Engineer: This site on a QueD-like queosine biosynthesis protein mixes greasy side chains with polar and charged groups along a helix and the strands and loops nearby. A binder has to cover the greasy ones without leaving the others buried and unpaired. Ours is a 65-residue minibinder.

The target sequence is MSELVFLTVKHHFSAGHRIPGLAGAGGKCATPHGHTFGVEWTFQVSSLDASEFEFAEAKKLLRGWVDEHLDHGFLVAPDDLLVRNTFADNGWKYFEVPPVPSTEAIGALLLRVANGFEAITAPCTQVLITEGPHNEARVVARR

The starting binder is GVRRISKDTLELRDGDAVFYISADAYREFLRQLIAMYSADGDMQYTADAFQRFLDSVKAERANLN

Backbone model:
């Protein structure tokens, strides 16, 4: 029986976000706050053959995407008009994370991003995302 | 977009979706953003942009009233 092989690409970014409170969702202003987020993408490969997964290419694509779209920006729910309209009207950097920019929704976004790159032929099976040193979410692809 | 519809009220509109917020609450939201981004030195440029925007909103109000 051959080994199951999982390879990891890591990154981090800093961004603000807010999540509306339960009592006033959509109508109340939740306090914006920021984190340094840690990201780990896990890829499953079928063998120990290095040609199946190119770390340098995967790092370039994944880290480049995060740096371009998320880093030093604001993560916003698609229906959070307060943040979205303010940022859009002023050309400030933001990215929509449906349904709300929770840690797990950011993880799900990053899983989709990794699996959207045709140049990365191995499937991304998991994203681990951390908020600072103590909180994390693990998002696993469905089989 | 965001537009002022009276001295005290702003409208945030995206097609048919509309949200109203008081001018004071909007300025407080901007102050919260400034505080958040100022706490991270790597984001101070963004905090300065927010502060310039807040100042312009205050100046527009003062000039009109």
């Amino acid at each position: 029986m051959s080994e199951l092989v999982f390879l990891t690409v890591k990154h981090h970014f800093s961004a603000g976000h807010r999540i509306p409170g339960l009592a006033g969702a959509g109508g109340k202003c939740a306090t914006p706050h920021g984190h340094t987020f840690g990201v780990e993408w896990t890829f499953q490969v079928s063998s120990l053959d290095a040609s199946e997964f190119e770390f340098a290419e995967a790092k370039k694509l994944l880290r480049g995407w995060v740096d371009e779209h998320l880093d030093h920006g604001f993560l916003v729910a698609p229906d959070d008009l307060l943040v979205r309209n303010t940022f859009a009207d002023n050309g400030w950097k933001y990215f929509e994370v449906p349904p709300v920019p929770s840690t797990e929704a950011i993880g799900a976004l990053l899983l989709r991003v990794a699996n959207g790159f045709e140049a990365i032929t191995a499937p991304c099976t998991q994203v681990l995302i951390t908020e600072g040193p103590h909180n994390e979410a693990r998002v696993v692809a469905r089989r | 977009g965001v537009r002022r519809i009276s001295k005290d009220t702003l409208e945030l509109r995206d097609g048919d979706a509309v949200f109203y917020i008081s001018a004071d609450a909007y300025r407080e939201f901007l102050r919260q953003l400034i505080a958040m981004y100022s706490a991270d030195g790597d984001m101070q440029y963004t905090a300065d942009a927010f502060q310039r925007f807040l100042d312009s909103v205050k100046a527009e109000r003062a000039n009109l009233n």

Analyst: Every verdict on binding here, like every structure, comes from prediction rather than measurement.

Engineer: With the starting binder as the current lead, does the F50V mutant lose or gain affinity?

Analyst: It gains a great deal of predicted affinity and becomes the current lead. In the binder's second helix, F50 lies against target F87 and W92, while valine touches only W92. Binder Y37 also loses its contact with target F74 and its hydrogen bond to the G73 backbone. Lost contacts don't explain a gain, though the smaller side chain may let the helix settle better.

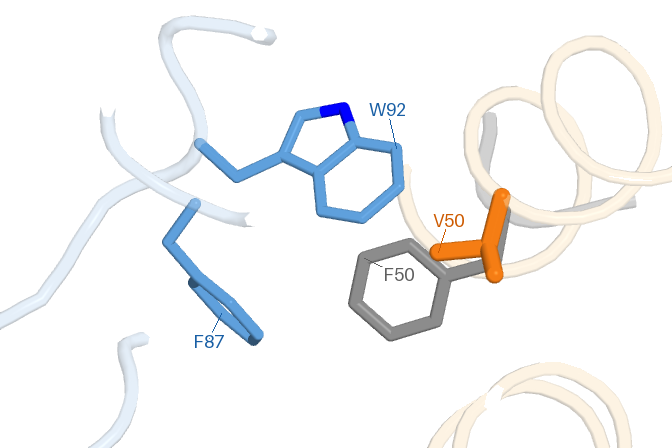
F50V beside target F87 and W92, with the old side chain gray, the new one orange and target residues blue. Only one of the repeated predictions is pictured each time, with dashes for its possible hydrogen bonds; the description keeps to bonds found in a majority of the models.

Engineer: Is V50Y a poorer binder than the current lead?

Analyst: Yes, it is predicted to be far poorer. Tyrosine keeps valine's contact with target W92 and reaches F87, as phenylalanine does. Both rings fare badly, which suggests too much bulk for this spot.

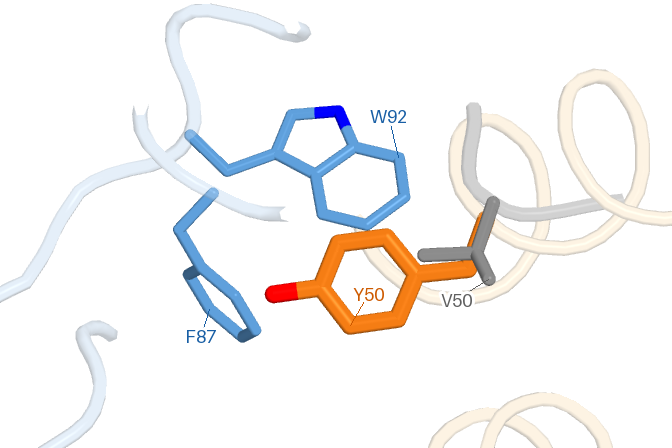
V50Y with target F87 and W92.

Engineer: How does M36Q affect recognition of the target?

Analyst: Predicted recognition suffers badly. M36, in the binder's first helix, nestles among target G16, P32, H33, G34 and F74. Glutamine adds a hydrogen bond to the H33 backbone but loses G16 and F74. That bond probably cannot repay the cost of burying an amide.

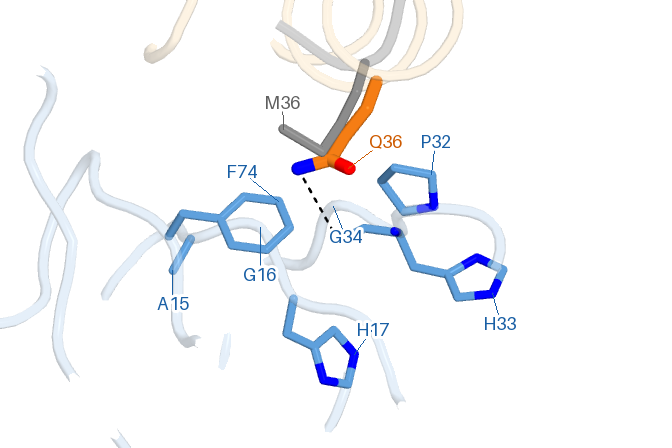
M36Q among target G16, P32, H33, G34 and F74.

Engineer: Would Y26S leave binding unaffected?

Analyst: No, binding is expected to drop sharply. Y26, also in the first helix, rests on target L82 and hydrogen-bonds to T86. Serine is presumably too short to do either, although the mutant has no reliable placement on the target to confirm that.

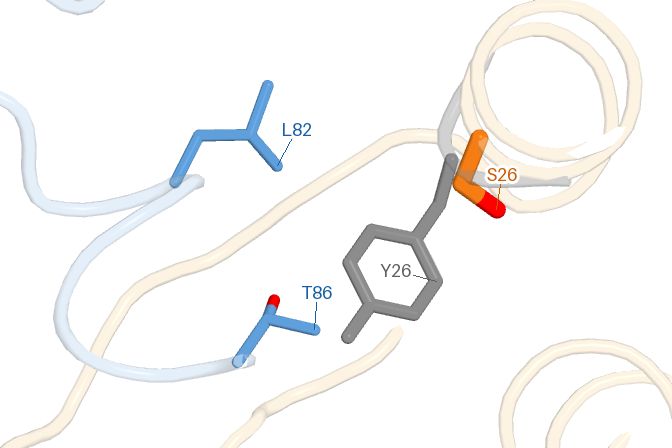
Y26S laid onto the lead's pose, with target L82 and T86.

Engineer: Does V50E undermine what the current lead does well?

Analyst: Yes, severely, in the prediction. Valine sits against target W92, whereas the glutamate mutant finds no convincing bound arrangement. A likely reason is the cost of stripping water from a carboxylate beside that ring.

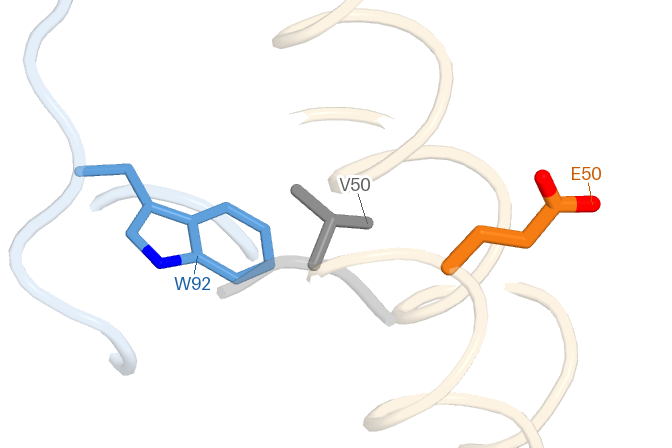
V50E overlaid on the lead's pose, next to target W92.

Engineer: Sort L33Y: stronger binder, weaker binder or no change?

Analyst: A much weaker binder, as modelled. L33 in the binder's first helix fits between target P32, F74 and F87. With tyrosine the complex is uncertain, so I can only infer that a long, rigid ring overfills that space.

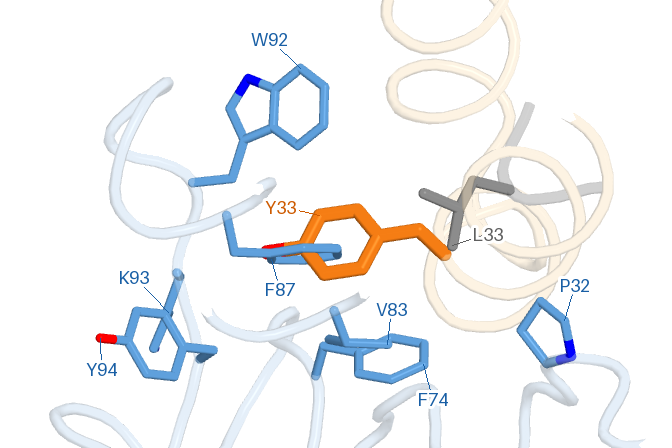
L33Y placed on the lead's pose, among target residues including P32, F74 and F87.

Engineer: Does D14F gain or lose affinity?

Analyst: It loses predicted affinity heavily. D14, on the binder's second strand, forms a salt bridge with target R84. Phenylalanine has no charge to pair with, which may be why this mutant cannot be placed with confidence.

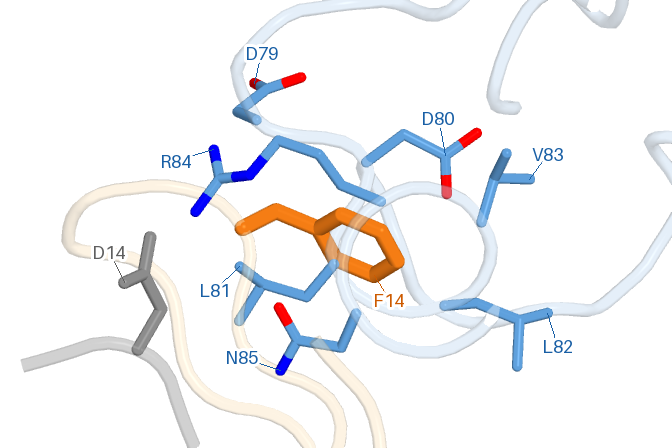
D14F superimposed on the lead's pose, near target L81, R84 and N85.

Engineer: Does V50L make a poorer binder than the current lead?

Analyst: Yes, far poorer by prediction. Leucine touches target W92 just as valine does, and binder A49 now meets that ring too, so the contacts don't account for it. Position 50 may need valine's compact shape as well as its greasiness.

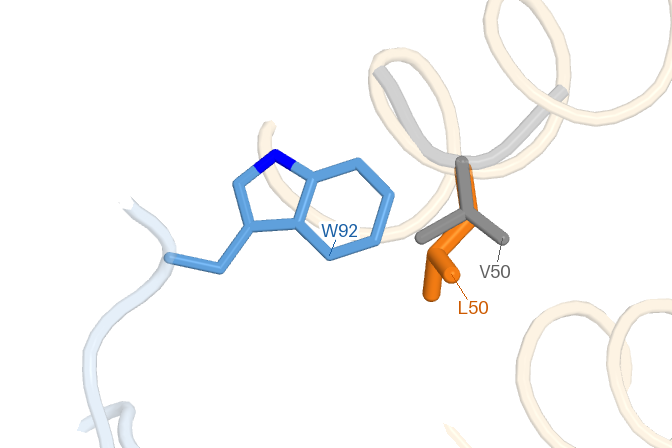
V50L against target W92.

Engineer: What does D14W do to recognition?

Analyst: Modelled recognition suffers greatly, and no trustworthy complex emerges. Like phenylalanine, tryptophan cannot keep the salt bridge to target R84. Both also add bulk, so either lost charge or crowding could be responsible.

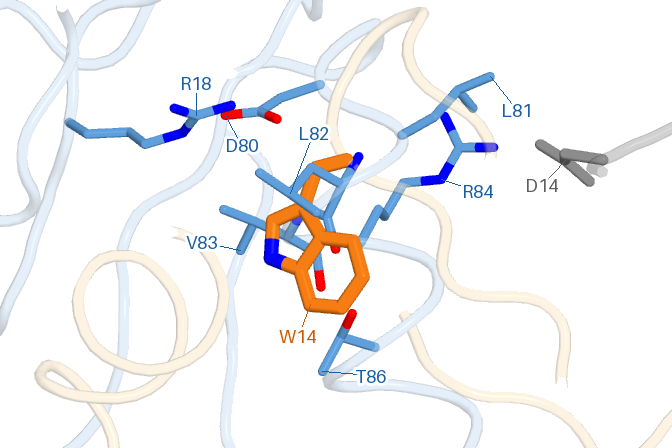
D14W laid onto the lead's pose, with target L81, R84 and their neighbours.

Engineer: Is it true that Y26T leaves binding as it is?

Analyst: No, computed binding falls steeply, with no dependable pose. Threonine offers a hydroxyl, but close to the backbone. It probably cannot span the distance that tyrosine covers to target L82 and T86.

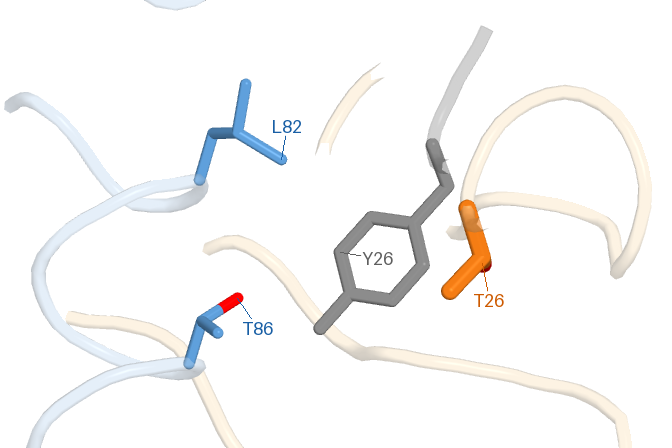
Y26T overlaid on the lead's pose, beside target L82 and T86.

Engineer: Does Y26L undermine the current lead?

Analyst: Yes, predicted binding is far worse, and the placement is again uncertain. Leucine could in principle cover target L82, but its side chain cannot hydrogen-bond to T86. Together with serine and threonine, it suggests that neither a short hydroxyl nor plain hydrocarbon replaces tyrosine.

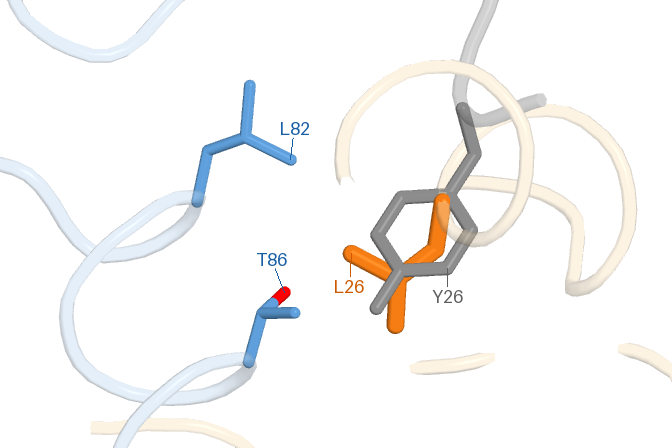
Y26L set on the lead's pose, with target L82 and T86.

Engineer: Where does F19E belong: stronger, weaker or unchanged?

Analyst: Stronger, by prediction, and it joins F50V in the current lead. On the binder's third strand, F19 contacts target A25, G26, L81 and L82, while glutamate keeps only L81. No new salt bridge appears to explain the gain. Perhaps the ring fits awkwardly, or a polar group suits this spot better.

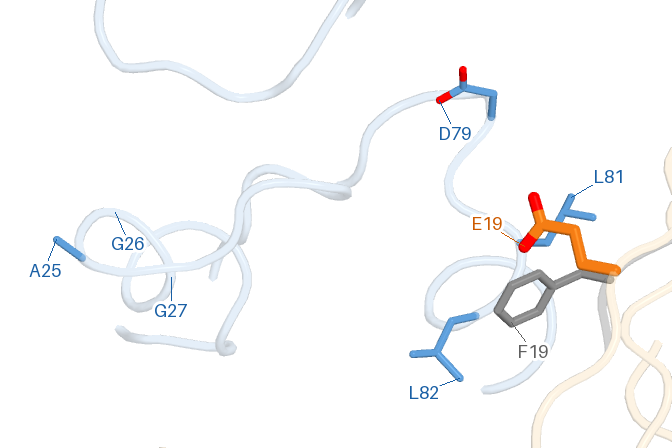
F19E with target A25, G26, G27, D79, L81 and L82.

Engineer: Does F53Y lose or gain affinity against that lead?

Analyst: Neither, as computed, so F53 stays. Either ring lies against target N90 and W92 from the binder's second helix, and the added hydroxyl seems to be merely tolerated.

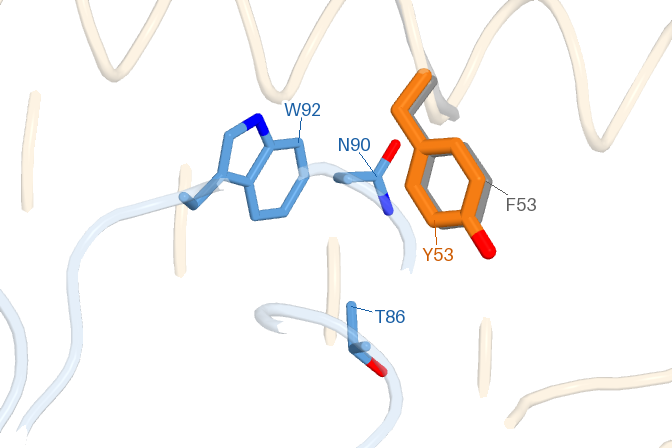
F53Y near target T86, N90 and W92.

Engineer: Is the L33H mutant a poorer binder?

Analyst: Yes, it is expected to be much poorer, and it has no well-defined bound position. Leucine's target neighbours P32, F74 and F87 are all nonpolar. Histidine, like tyrosine, brings a flat ring with polar atoms, probably a mismatch in both shape and chemistry.

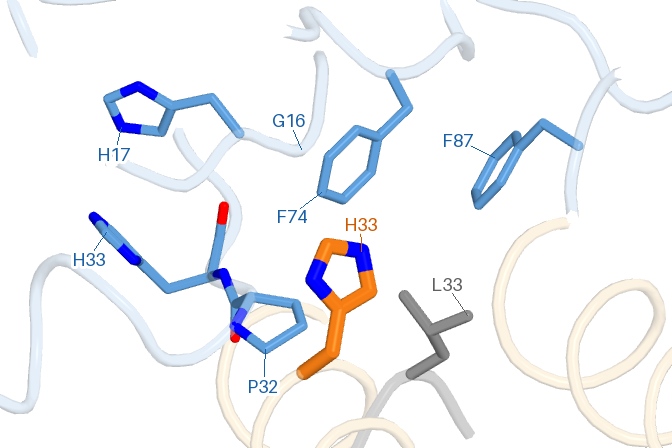
L33H superimposed on the lead's pose, near target P32, H33, F74 and F87.

Engineer: How does recognition respond to E19S?

Analyst: It looks essentially the same in the prediction, and the lead keeps E19. Glutamate leans on target L81, which serine only grazes. The gain from F19E therefore probably owes more to removing phenylalanine than to adding a negative charge.

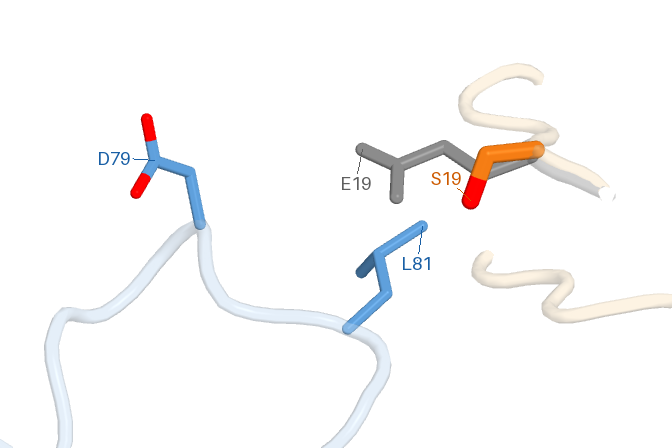
E19S beside target D79 and L81.

Engineer: Would binding be unaffected by R13N?

Analyst: Yes, predicted binding hardly moves, so R13 stays. On the binder's second strand, it makes a backbone hydrogen bond to target N85, which asparagine just brushes. Binder D14 and A17 pick up contact with target L81, while binder Y37 loses contact with target F87. These shifts may offset one another.

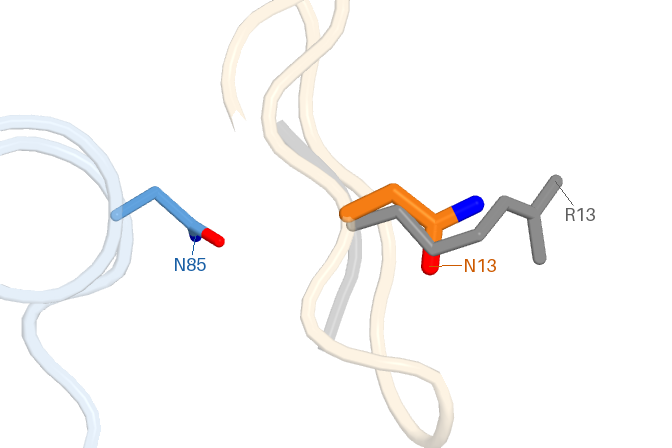
R13N with target N85.

Engineer: Does T46M undermine what the current lead already does?

Analyst: No, it builds on it, improving predicted binding, and it is carried forward. T46 in the second helix has no consistent contact with the target. Methionine reaches target W92, and binder A49 meets that ring as well. Three contacts go: binder L33 with target F74, binder Y37 with target F87, and binder D42 with target H72. Covering tryptophan with a flexible, nonpolar side chain plausibly outweighs them.

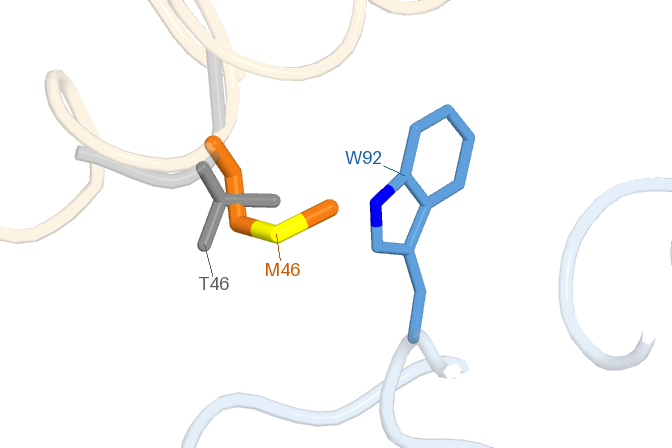
T46M next to target W92.

Engineer: Which bin takes R13K: stronger, weaker or no change?

Analyst: No change in computed binding, and the lead keeps arginine. Lysine preserves both the positive charge and the backbone hydrogen bond to target N85, a kind of bond that needs no particular side chain.

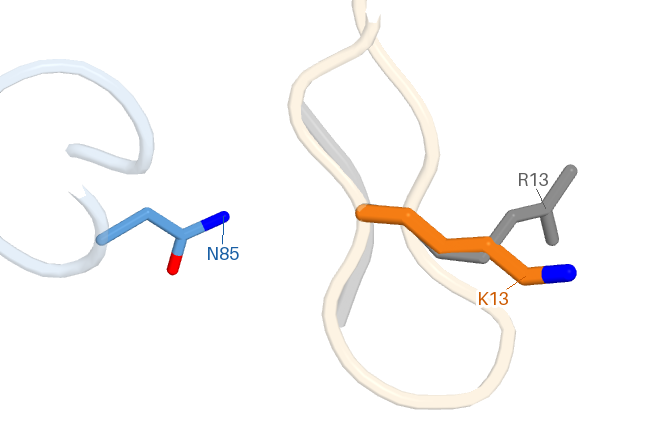
R13K beside target N85.

Engineer: Which design comes out best overall?

Analyst: F50V+F19E+T46M, which is predicted to bind far better than the start and has a confidently modelled interface.

Its sequence is GVRRISKDTLELRDGDAVEYISADAYREFLRQLIAMYSADGDMQYMADAVQRFLDSVKAERANLN

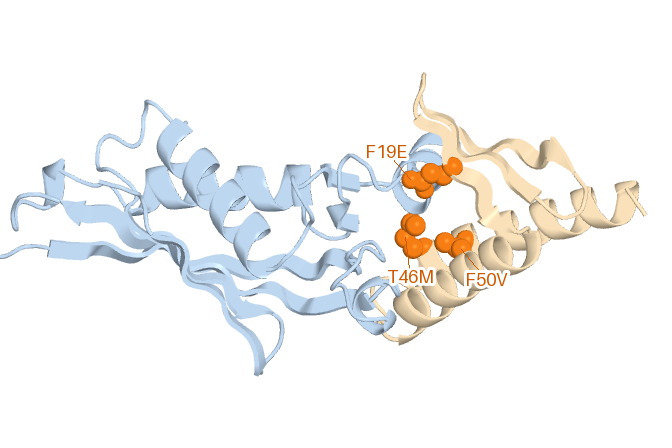
The whole final complex, with the target pale blue, the binder pale orange and the side chains of F50V+F19E+T46M as orange spheres.

Engineer: What does this target want from a binder?

Analyst: The predictions favor nonpolar side chains at the centre of the binder's first helix: leucine at 33 against target P32 and F87, and methionine at 36 reaching target G16 and F74. Binder F29 also lies across target P32, L82, V83 and T86, though no mutant tests it. Alongside these, they favor tyrosine at binder 26 to cover target L82 and hydrogen-bond to T86, and aspartate at binder 14 to pair with target R84.

Around target W92, the preferred size depends on the binder position: a long methionine at 46, a compact valine at 50, and either phenylalanine or tyrosine at 53. Binder position 19 does about equally well with glutamate or serine, and 13 accepts arginine, lysine or asparagine.

On the binder, the predictions argue against larger or charged residues at 50, polar rings at 33, glutamine at 36, serine, threonine or leucine at 26, aromatics at 14, and phenylalanine at 19. They seem to reward a side chain that fits its spot more than one that simply touches more of the target.